Reshaping a nanobody against a Prevotella DUF721 protein

The nanobody covers a mostly helical surface on a DUF721 domain-containing protein from an unclassified Prevotella, where nonpolar side chains lie among charged and polar ones. All structures and binding effects described here come from computation, and none has been measured.

The target, possibly one domain of the full protein: MKRSEAKSLGQIIDEAINMTGQADDFNAYRLSSLWPDVVGQAINRMTTRRYVDSNHIFHVYLTSAVVKNELSFNRTALVEALNKAVGSTVITDIKFH

The starting nanobody: QVQLQESGGGLEQAGDSLRLSCAASGLSSSYLAAGWFRQAPGKEREFVAYIQAIFGGTYYTNSVKGRFTISRDNAKNTVYLQMNSLKPEDTAVYYCARSLTLRDLPPEETYDYWGQGTQVTVSS

Predicted complex (target, then binder):
Amino acid sequence: MKRSEAKSLGQIIDEAINMTGQADDFNAYRLSSLWPDVVGQAINRMTTRRYVDSNHIFHVYLTSAVVKNELSFNRTALVEALNKAVGSTVITDIKFH
Amino acid sequence: QVQLQESGGGLEQAGDSLRLSCAASGLSSSYLAAGWFRQAPGKEREFVAYIQAIFGGTYYTNSVKGRFTISRDNAKNTVYLQMNSLKPEDTAVYYCARSLTLRDLPPEETYDYWGQGTQVTVSS
């Protein structure tokens, strides 16, 4: 990505407002960014990639099969926690890779 | 509409054991951590123990280590507090709570859902 991090909060908000599905894009970005706040630093360090797709599925890539399996047993709680952290229903499911 | 209900409180003698239960109703699974807190008369509510849903990690306040054990039964959506070697200072209303985060779990403000409390009284 070549875009500078100098993009202001106002510019980010305006971009979200200008596309009604982009309110969804803004919330998807926020949900992804809140992953460490929900799962803590240890699990976040094992996370190599994460994103919300256009079908409202949160994709999480992990370096540990043991952690992936353990998180899968807690999928419903994680969906609820992440949506609550954002303040809206952004995702319906999580896929662990 | 998460409803948590504590049970198992009562009057015990010092040195006895008691097991508290915290059952959830109206939900299927809604926590990343579960905790127990207690409030003695005239005191602020204090942290007792938590258990994390991921890997089952536990943590205890110093005054209960070695005497109290937090555990869970996921099939029953129930969290327990086994209280052994009870002391008069354990007398309090005990509250269960659930959190939707795995971080910073001793502070009570981290917990999203609370039960109504059950009285435990330990006579000397």

Numbering is sequential along each chain, with no antibody scheme applied. In the nanobody's first binding loop, CDR1, Ser30 hydrogen-bonds to target Glu80, and Leu32 rests on target Ala77 and Leu78. In CDR2, Ile54 and Phe55 cover a patch around target Glu70. CDR3 reaches target Asp37 through Val39, as well as Glu80, Ala81 and Lys84. Each variant changes the best nanobody so far, called the parent.

What follows from changing tyrosine 31 to phenylalanine? Predicted binding is greatly reduced. Tyr31 in CDR1 only grazes target Ala77, yet without its hydroxyl the nanobody cannot be placed reliably on the target. So slight a contact does not explain the loss.

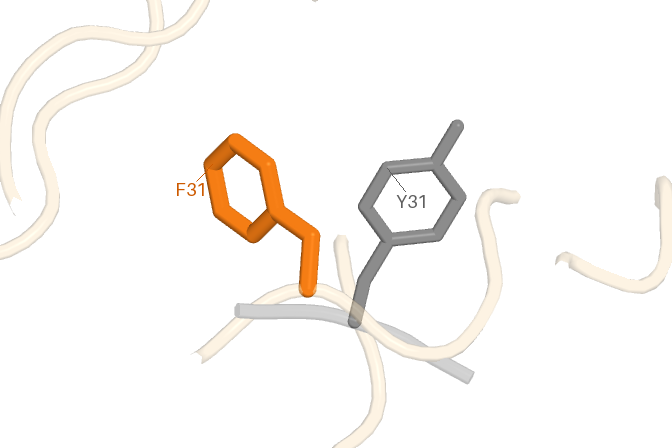
Tyrosine 31 to phenylalanine is overlaid on the parent's pose, with the old side chain gray and the new one orange; target residues, blue in other close-ups, are too distant to appear. Each close-up shows one of several predicted models, with close polar atoms joined by dashes; only those that persist from model to model count as bonds in the text.

How does changing leucine 102 to phenylalanine fare? It is predicted to weaken binding sharply. Leu102 in CDR3 lies against target Val39 and forms a backbone-to-backbone hydrogen bond with target Val38. The variant has no dependable pose, perhaps because a rigid ring keeps the backbones apart.

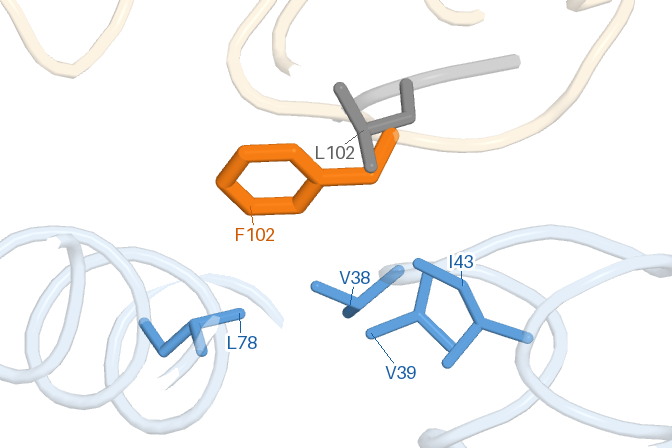
Leucine 102 to phenylalanine is shown with target Val38, Val39, Ile43 and Leu78.

What if alanine 53 goes to threonine, threonine 101 to lysine and proline 107 to serine? Predicted affinity increases, and this variant becomes the parent. In CDR2, Ala53 only brushes target Glu70 and Asn74, whereas the polar Thr53 hydrogen-bonds to Asn74. In CDR3, Lys101 gives up threonine's hydrogen bonding to the backbone of target Asp37 and Val38, and position 107 makes no lasting contact either way. Nanobody Asp112 now rests against target Lys84 without its salt bridge. The bond to Asn74 may outweigh these losses, but no change is isolated.

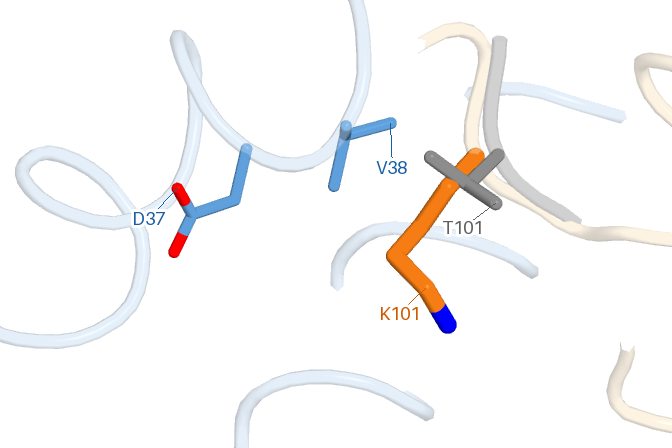
Threonine 101 to lysine appears beside target Asp37 and Val38.

What comes of changing tyrosine 31 to tryptophan, leucine 32 to phenylalanine and phenylalanine 55 to valine? The variant is expected to be a much weaker binder. In the parent, Tyr31 and Leu32 sit by target Ala77, and Phe55 covers target Val66, Val67 and Glu70. No reliable pose emerges, and either added bulk in CDR1 or lost surface in CDR2 could be responsible.

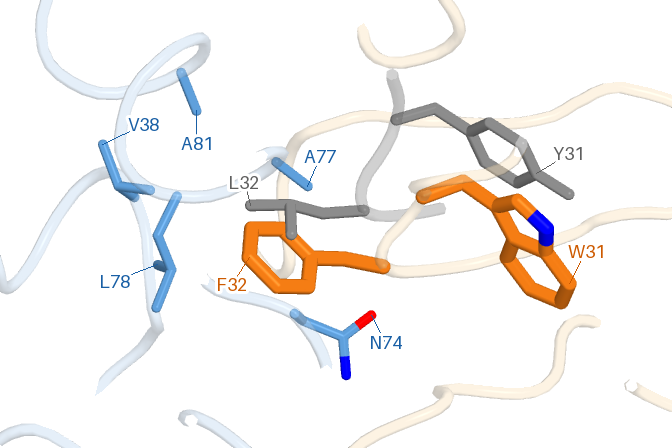
Leucine 32 to phenylalanine and tyrosine 31 to tryptophan are drawn near target Asn74, Ala77 and Leu78.

And serine 30 to threonine, with tyrosine 31 to arginine and leucine 102 to histidine? Predicted affinity decreases steeply. The changes affect Ser30's hydrogen bond to target Glu80, Tyr31's light touch on target Ala77 and Leu102's nonpolar fit against target Val39, although the new pose is too uncertain to say how. Positions 31 and 102 have each been sensitive alone, so both are suspects.

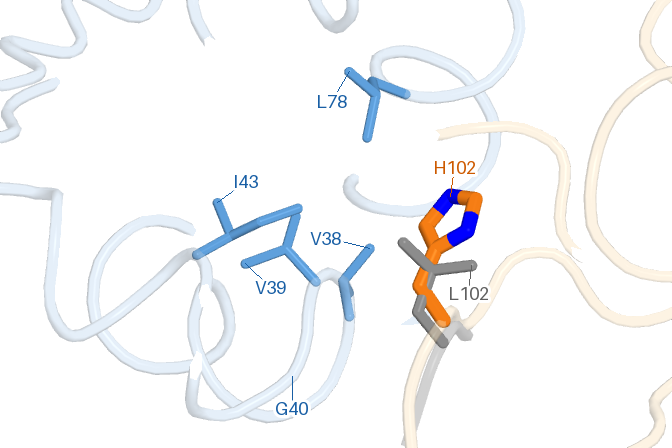
Leucine 102 to histidine is overlaid on the parent's pose among target Val38, Val39, Ile43 and Leu78.

What does leucine 32 to phenylalanine do alone? It is expected to reduce affinity greatly. Leu32 nestles against target Ala77 and Leu78, and with the ring there is no convincing placement. This stretch of helix probably suits leucine's shape better than that of a larger, flat side chain.

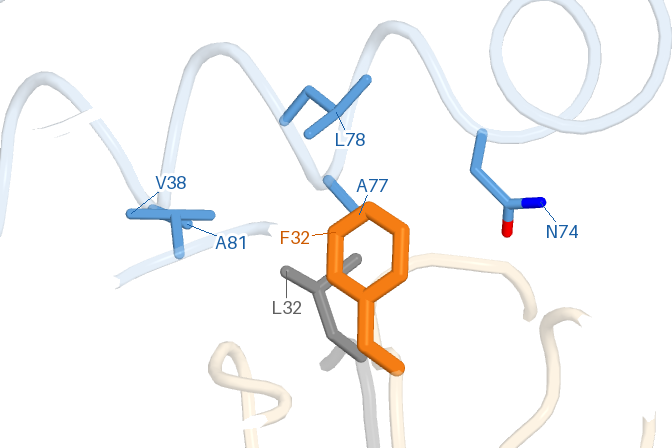
Leucine 32 to phenylalanine is shown with target Val38, Asn74, Ala77, Leu78 and Ala81.

What happens on changing isoleucine 54 to valine? Predicted binding is improved, and the change is carried forward. Shorter by one carbon, this CDR2 side chain keeps its contacts with target Glu70, Leu71 and Asn74 but no longer reaches Ile43. Nanobody Arg103 also gains a hydrogen bond to the backbone of target Asp37. The smaller residue may let the loops settle more comfortably.

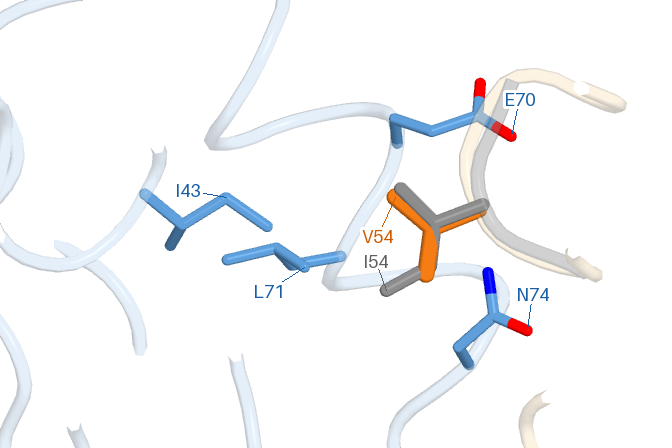
Isoleucine 54 to valine appears with target Ile43, Glu70, Leu71 and Asn74.

How about glycine 56 to serine, arginine 103 to lysine and tyrosine 113 to lysine? Together they are predicted to strengthen binding, giving a new parent. In CDR3, Lys103 keeps the salt bridge to target Asp37, loses the bond to its backbone and gains contact with target Gly40. Lys113 loses tyrosine's faint contact with target Lys84, while position 56 in CDR2 has no stable contact before or after.

Elsewhere, salt bridges form from nanobody Lys101 to target Asp37 and from nanobody Asp112 to target Lys84. Nanobody Leu100 shifts from target Lys84 to Glu80, and Val54 leaves target Asn74. Better charge pairing plausibly contributes to the gain.

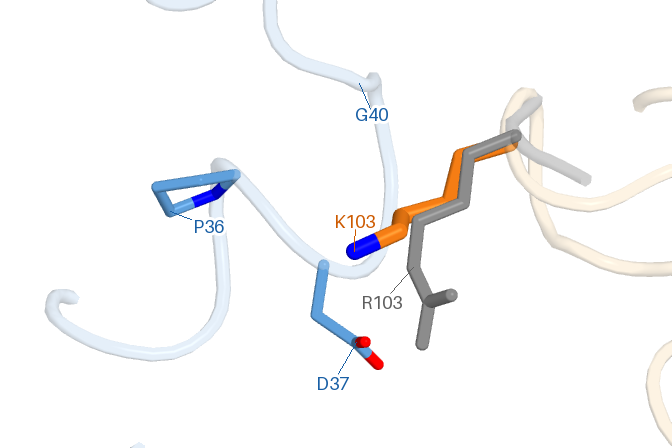
Arginine 103 to lysine is drawn beside target Pro36, Asp37 and Gly40.

What results from leucine 100 to phenylalanine, lysine 103 to arginine and threonine 110 to valine? Predicted binding is severely reduced. Of these CDR3 residues, Leu100 lies on target Glu80 and Ala81, Lys103 pairs with target Asp37, and Thr110 has no regular partner. The variant lacks a trustworthy pose, leaving the cause open.

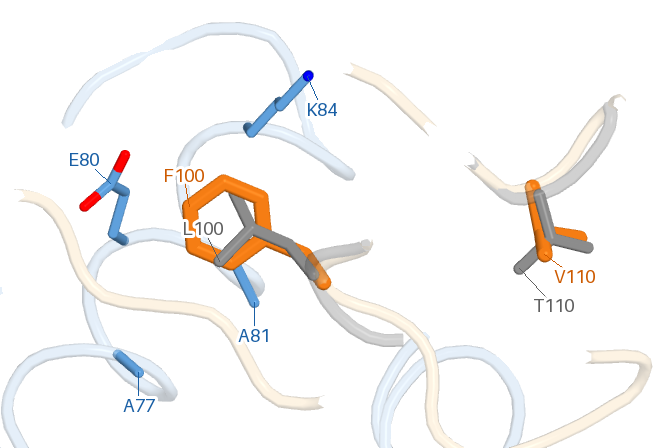
Leucine 100 to phenylalanine and threonine 110 to valine are overlaid on the parent's pose, with target Ala77, Glu80, Ala81 and Lys84.

What about lysine 103 to arginine by itself? This variant is expected to be a weaker binder. Arginine keeps the salt bridge to target Asp37 and regains the bond to its backbone, but loses lysine's close fit against Asp37 and Gly40. That fit seems to matter more than the added hydrogen bond, which suggests that lysine contributes to the earlier gain.

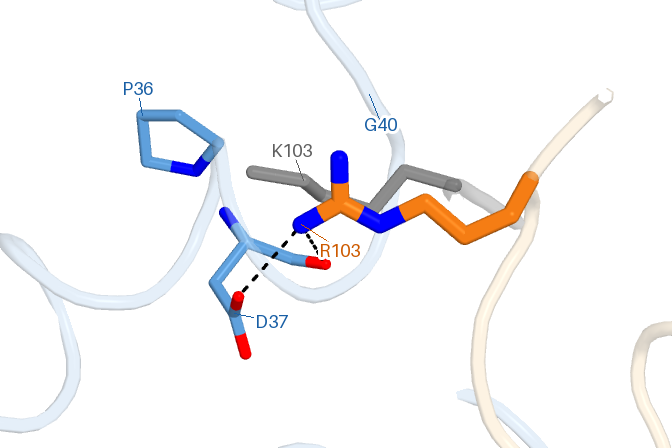
Lysine 103 to arginine is shown with target Pro36, Asp37 and Gly40.

Where does glutamine 52 to lysine lead, alongside leucine 100 to phenylalanine and lysine 103 to arginine? Predicted affinity decreases greatly. Gln52 in CDR2 has no persistent target contact, and the variant cannot be positioned with confidence. The recurring pair of CDR3 changes, both at contact sites, is the likelier cause.

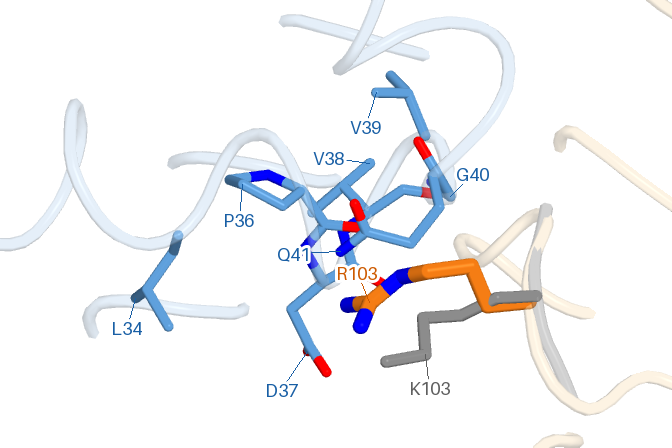
Lysine 103 to arginine is overlaid on the parent's pose near target Pro36, Asp37, Val38 and Gly40.

What is the effect of threonine 110 to valine alone? Predicted binding is essentially unchanged, and the parent stays. Neither side chain holds a contact with the target, so exchanging a hydroxyl for a methyl probably matters little here.

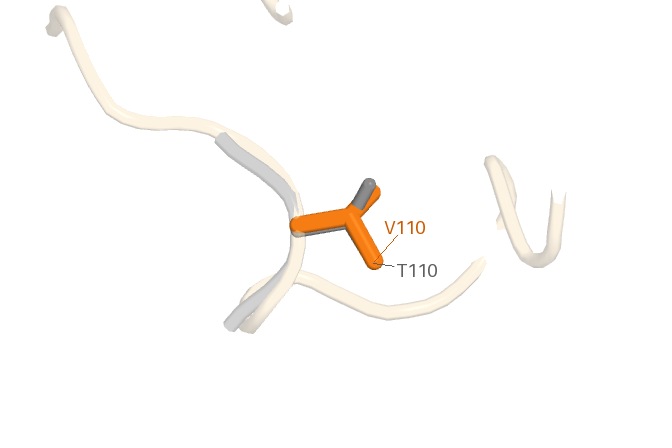
Threonine 110 to valine is shown with no target residue near enough to draw.

How does phenylalanine 55 to tyrosine turn out? It is expected to reduce affinity. The CDR2 ring still covers target Val66, Val67 and Glu70, its backbone still bonds to Glu70, and tyrosine adds a hydrogen bond to the backbone of Val67. These contacts do not account for the decline, though taking a hydroxyl out of water may cost more than the new bond repays.

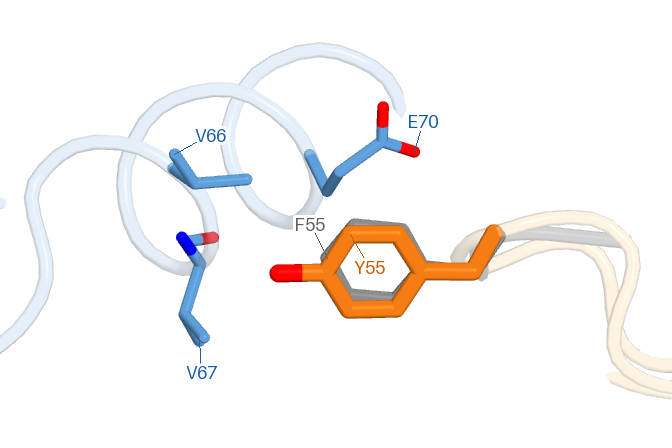
Phenylalanine 55 to tyrosine appears against target Val66, Val67 and Glu70.

What if glycine 57 goes to serine, with leucine 100 to phenylalanine and lysine 103 to arginine? The combination is predicted to weaken binding greatly. Position 57 in CDR2 remains without a stable contact. Phe100 lies on target Ala81 and Lys84 instead of Glu80 and Ala81, Arg103 leaves target Gly40, and nanobody Asp112 loses its salt bridge to Lys84. The ring may disturb that charge pair. Arginine alone costs less, which implicates Phe100, although it is never tested separately.

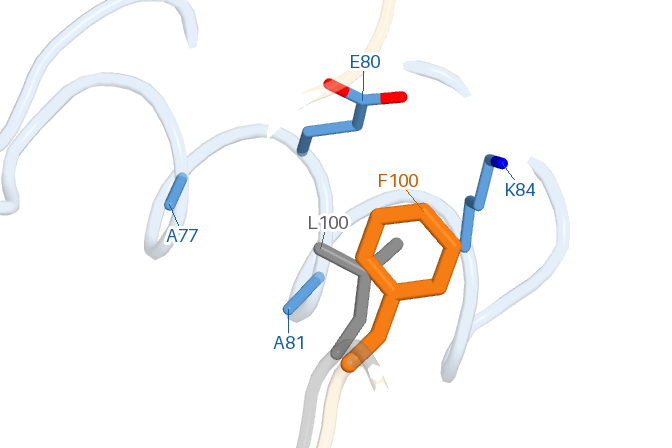
Leucine 100 to phenylalanine is drawn with target Ala77, Glu80, Ala81 and Lys84.

What does changing serine 30 to arginine bring? Predicted binding is reduced. Arginine stays on target Ala77, reaches Thr76 and replaces serine's hydrogen bond to Glu80 with a salt bridge. However, its CDR1 neighbour Ser28 loses its own hydrogen bond to Glu80. Small hydroxyl groups may suit this carboxylate better than a long, flexible cation.

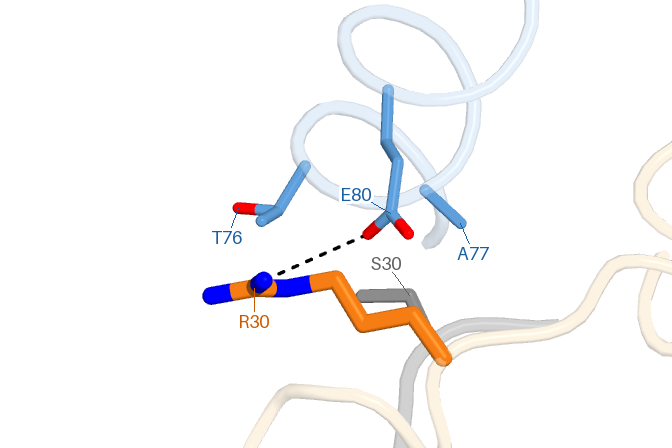
Serine 30 to arginine is shown beside target Thr76, Ala77 and Glu80.

How do leucine 32 to isoleucine, threonine 53 to serine and leucine 100 to isoleucine fare together? The variant is expected to be a far weaker binder. In the parent, Leu32 contacts target Asn74, Ala77 and Leu78, Thr53 bonds to target Asn74, and Leu100 meets target Glu80 and Ala81. No credible pose remains. Branching nearer the backbone may spoil the fit at either leucine site, but the changes cannot be separated.

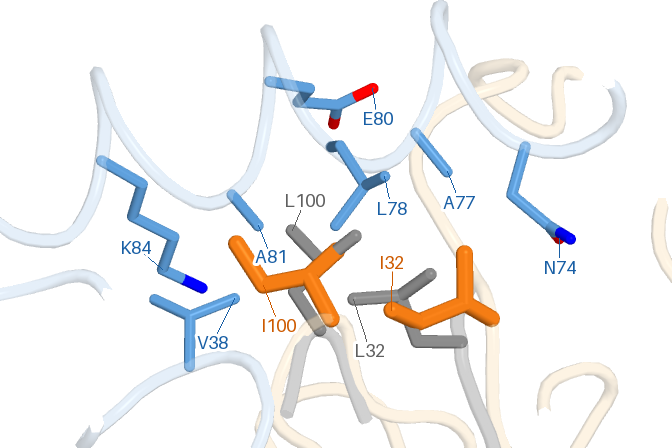
Leucine 32 to isoleucine and leucine 100 to isoleucine are overlaid on the parent's pose by target Asn74, Ala77, Leu78, Glu80 and Ala81.

The best design carries alanine 53 to threonine, isoleucine 54 to valine, glycine 56 to serine, threonine 101 to lysine, arginine 103 to lysine, proline 107 to serine and tyrosine 113 to lysine. Its interface is modelled with confidence, and its predicted binding is much improved over the start.

Its sequence: QVQLQESGGGLEQAGDSLRLSCAASGLSSSYLAAGWFRQAPGKEREFVAYIQTVFSGTYYTNSVKGRFTISRDNAKNTVYLQMNSLKPEDTAVYYCARSLKLKDLPSEETYDKWGQGTQVTVSS

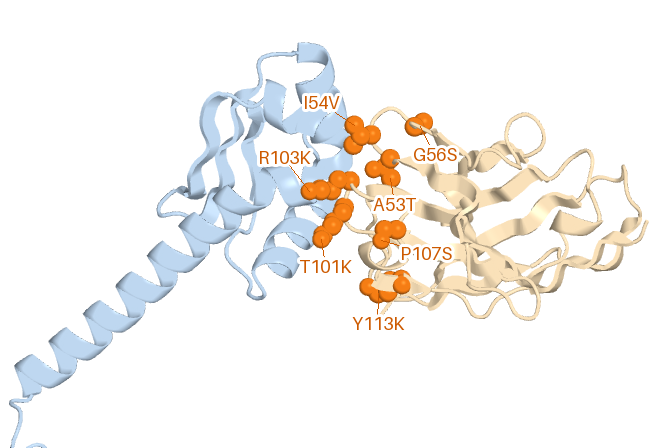
The final complex shows the target in pale blue and the nanobody in pale orange, with side chains that differ from the start as orange spheres.

Against this target, the predictions favor closely fitted nonpolar side chains. Nanobody Leu32 and Leu100 lie along the target helix from Asn74 to Ala81, and Leu102 rests on target Val39 while bonding to the backbone of Val38. A compact Val54 and an aromatic Phe55 cover the patch around target Glu70.

Around these, the predictions favor small hydrogen-bonding residues, with Ser28 and Ser30 facing target Glu80 and Thr53 facing target Asn74. They also favor complementary charges, with Lys101 and Lys103 at target Asp37 and Asp112 at target Lys84. Nanobody Tyr31 is best kept despite its slight contact. The choices to avoid are phenylalanine at 32, 102 and probably 100, tyrosine at 55, and arginine at 30 or 103. An added hydrogen bond or salt bridge does not by itself ensure better predicted binding.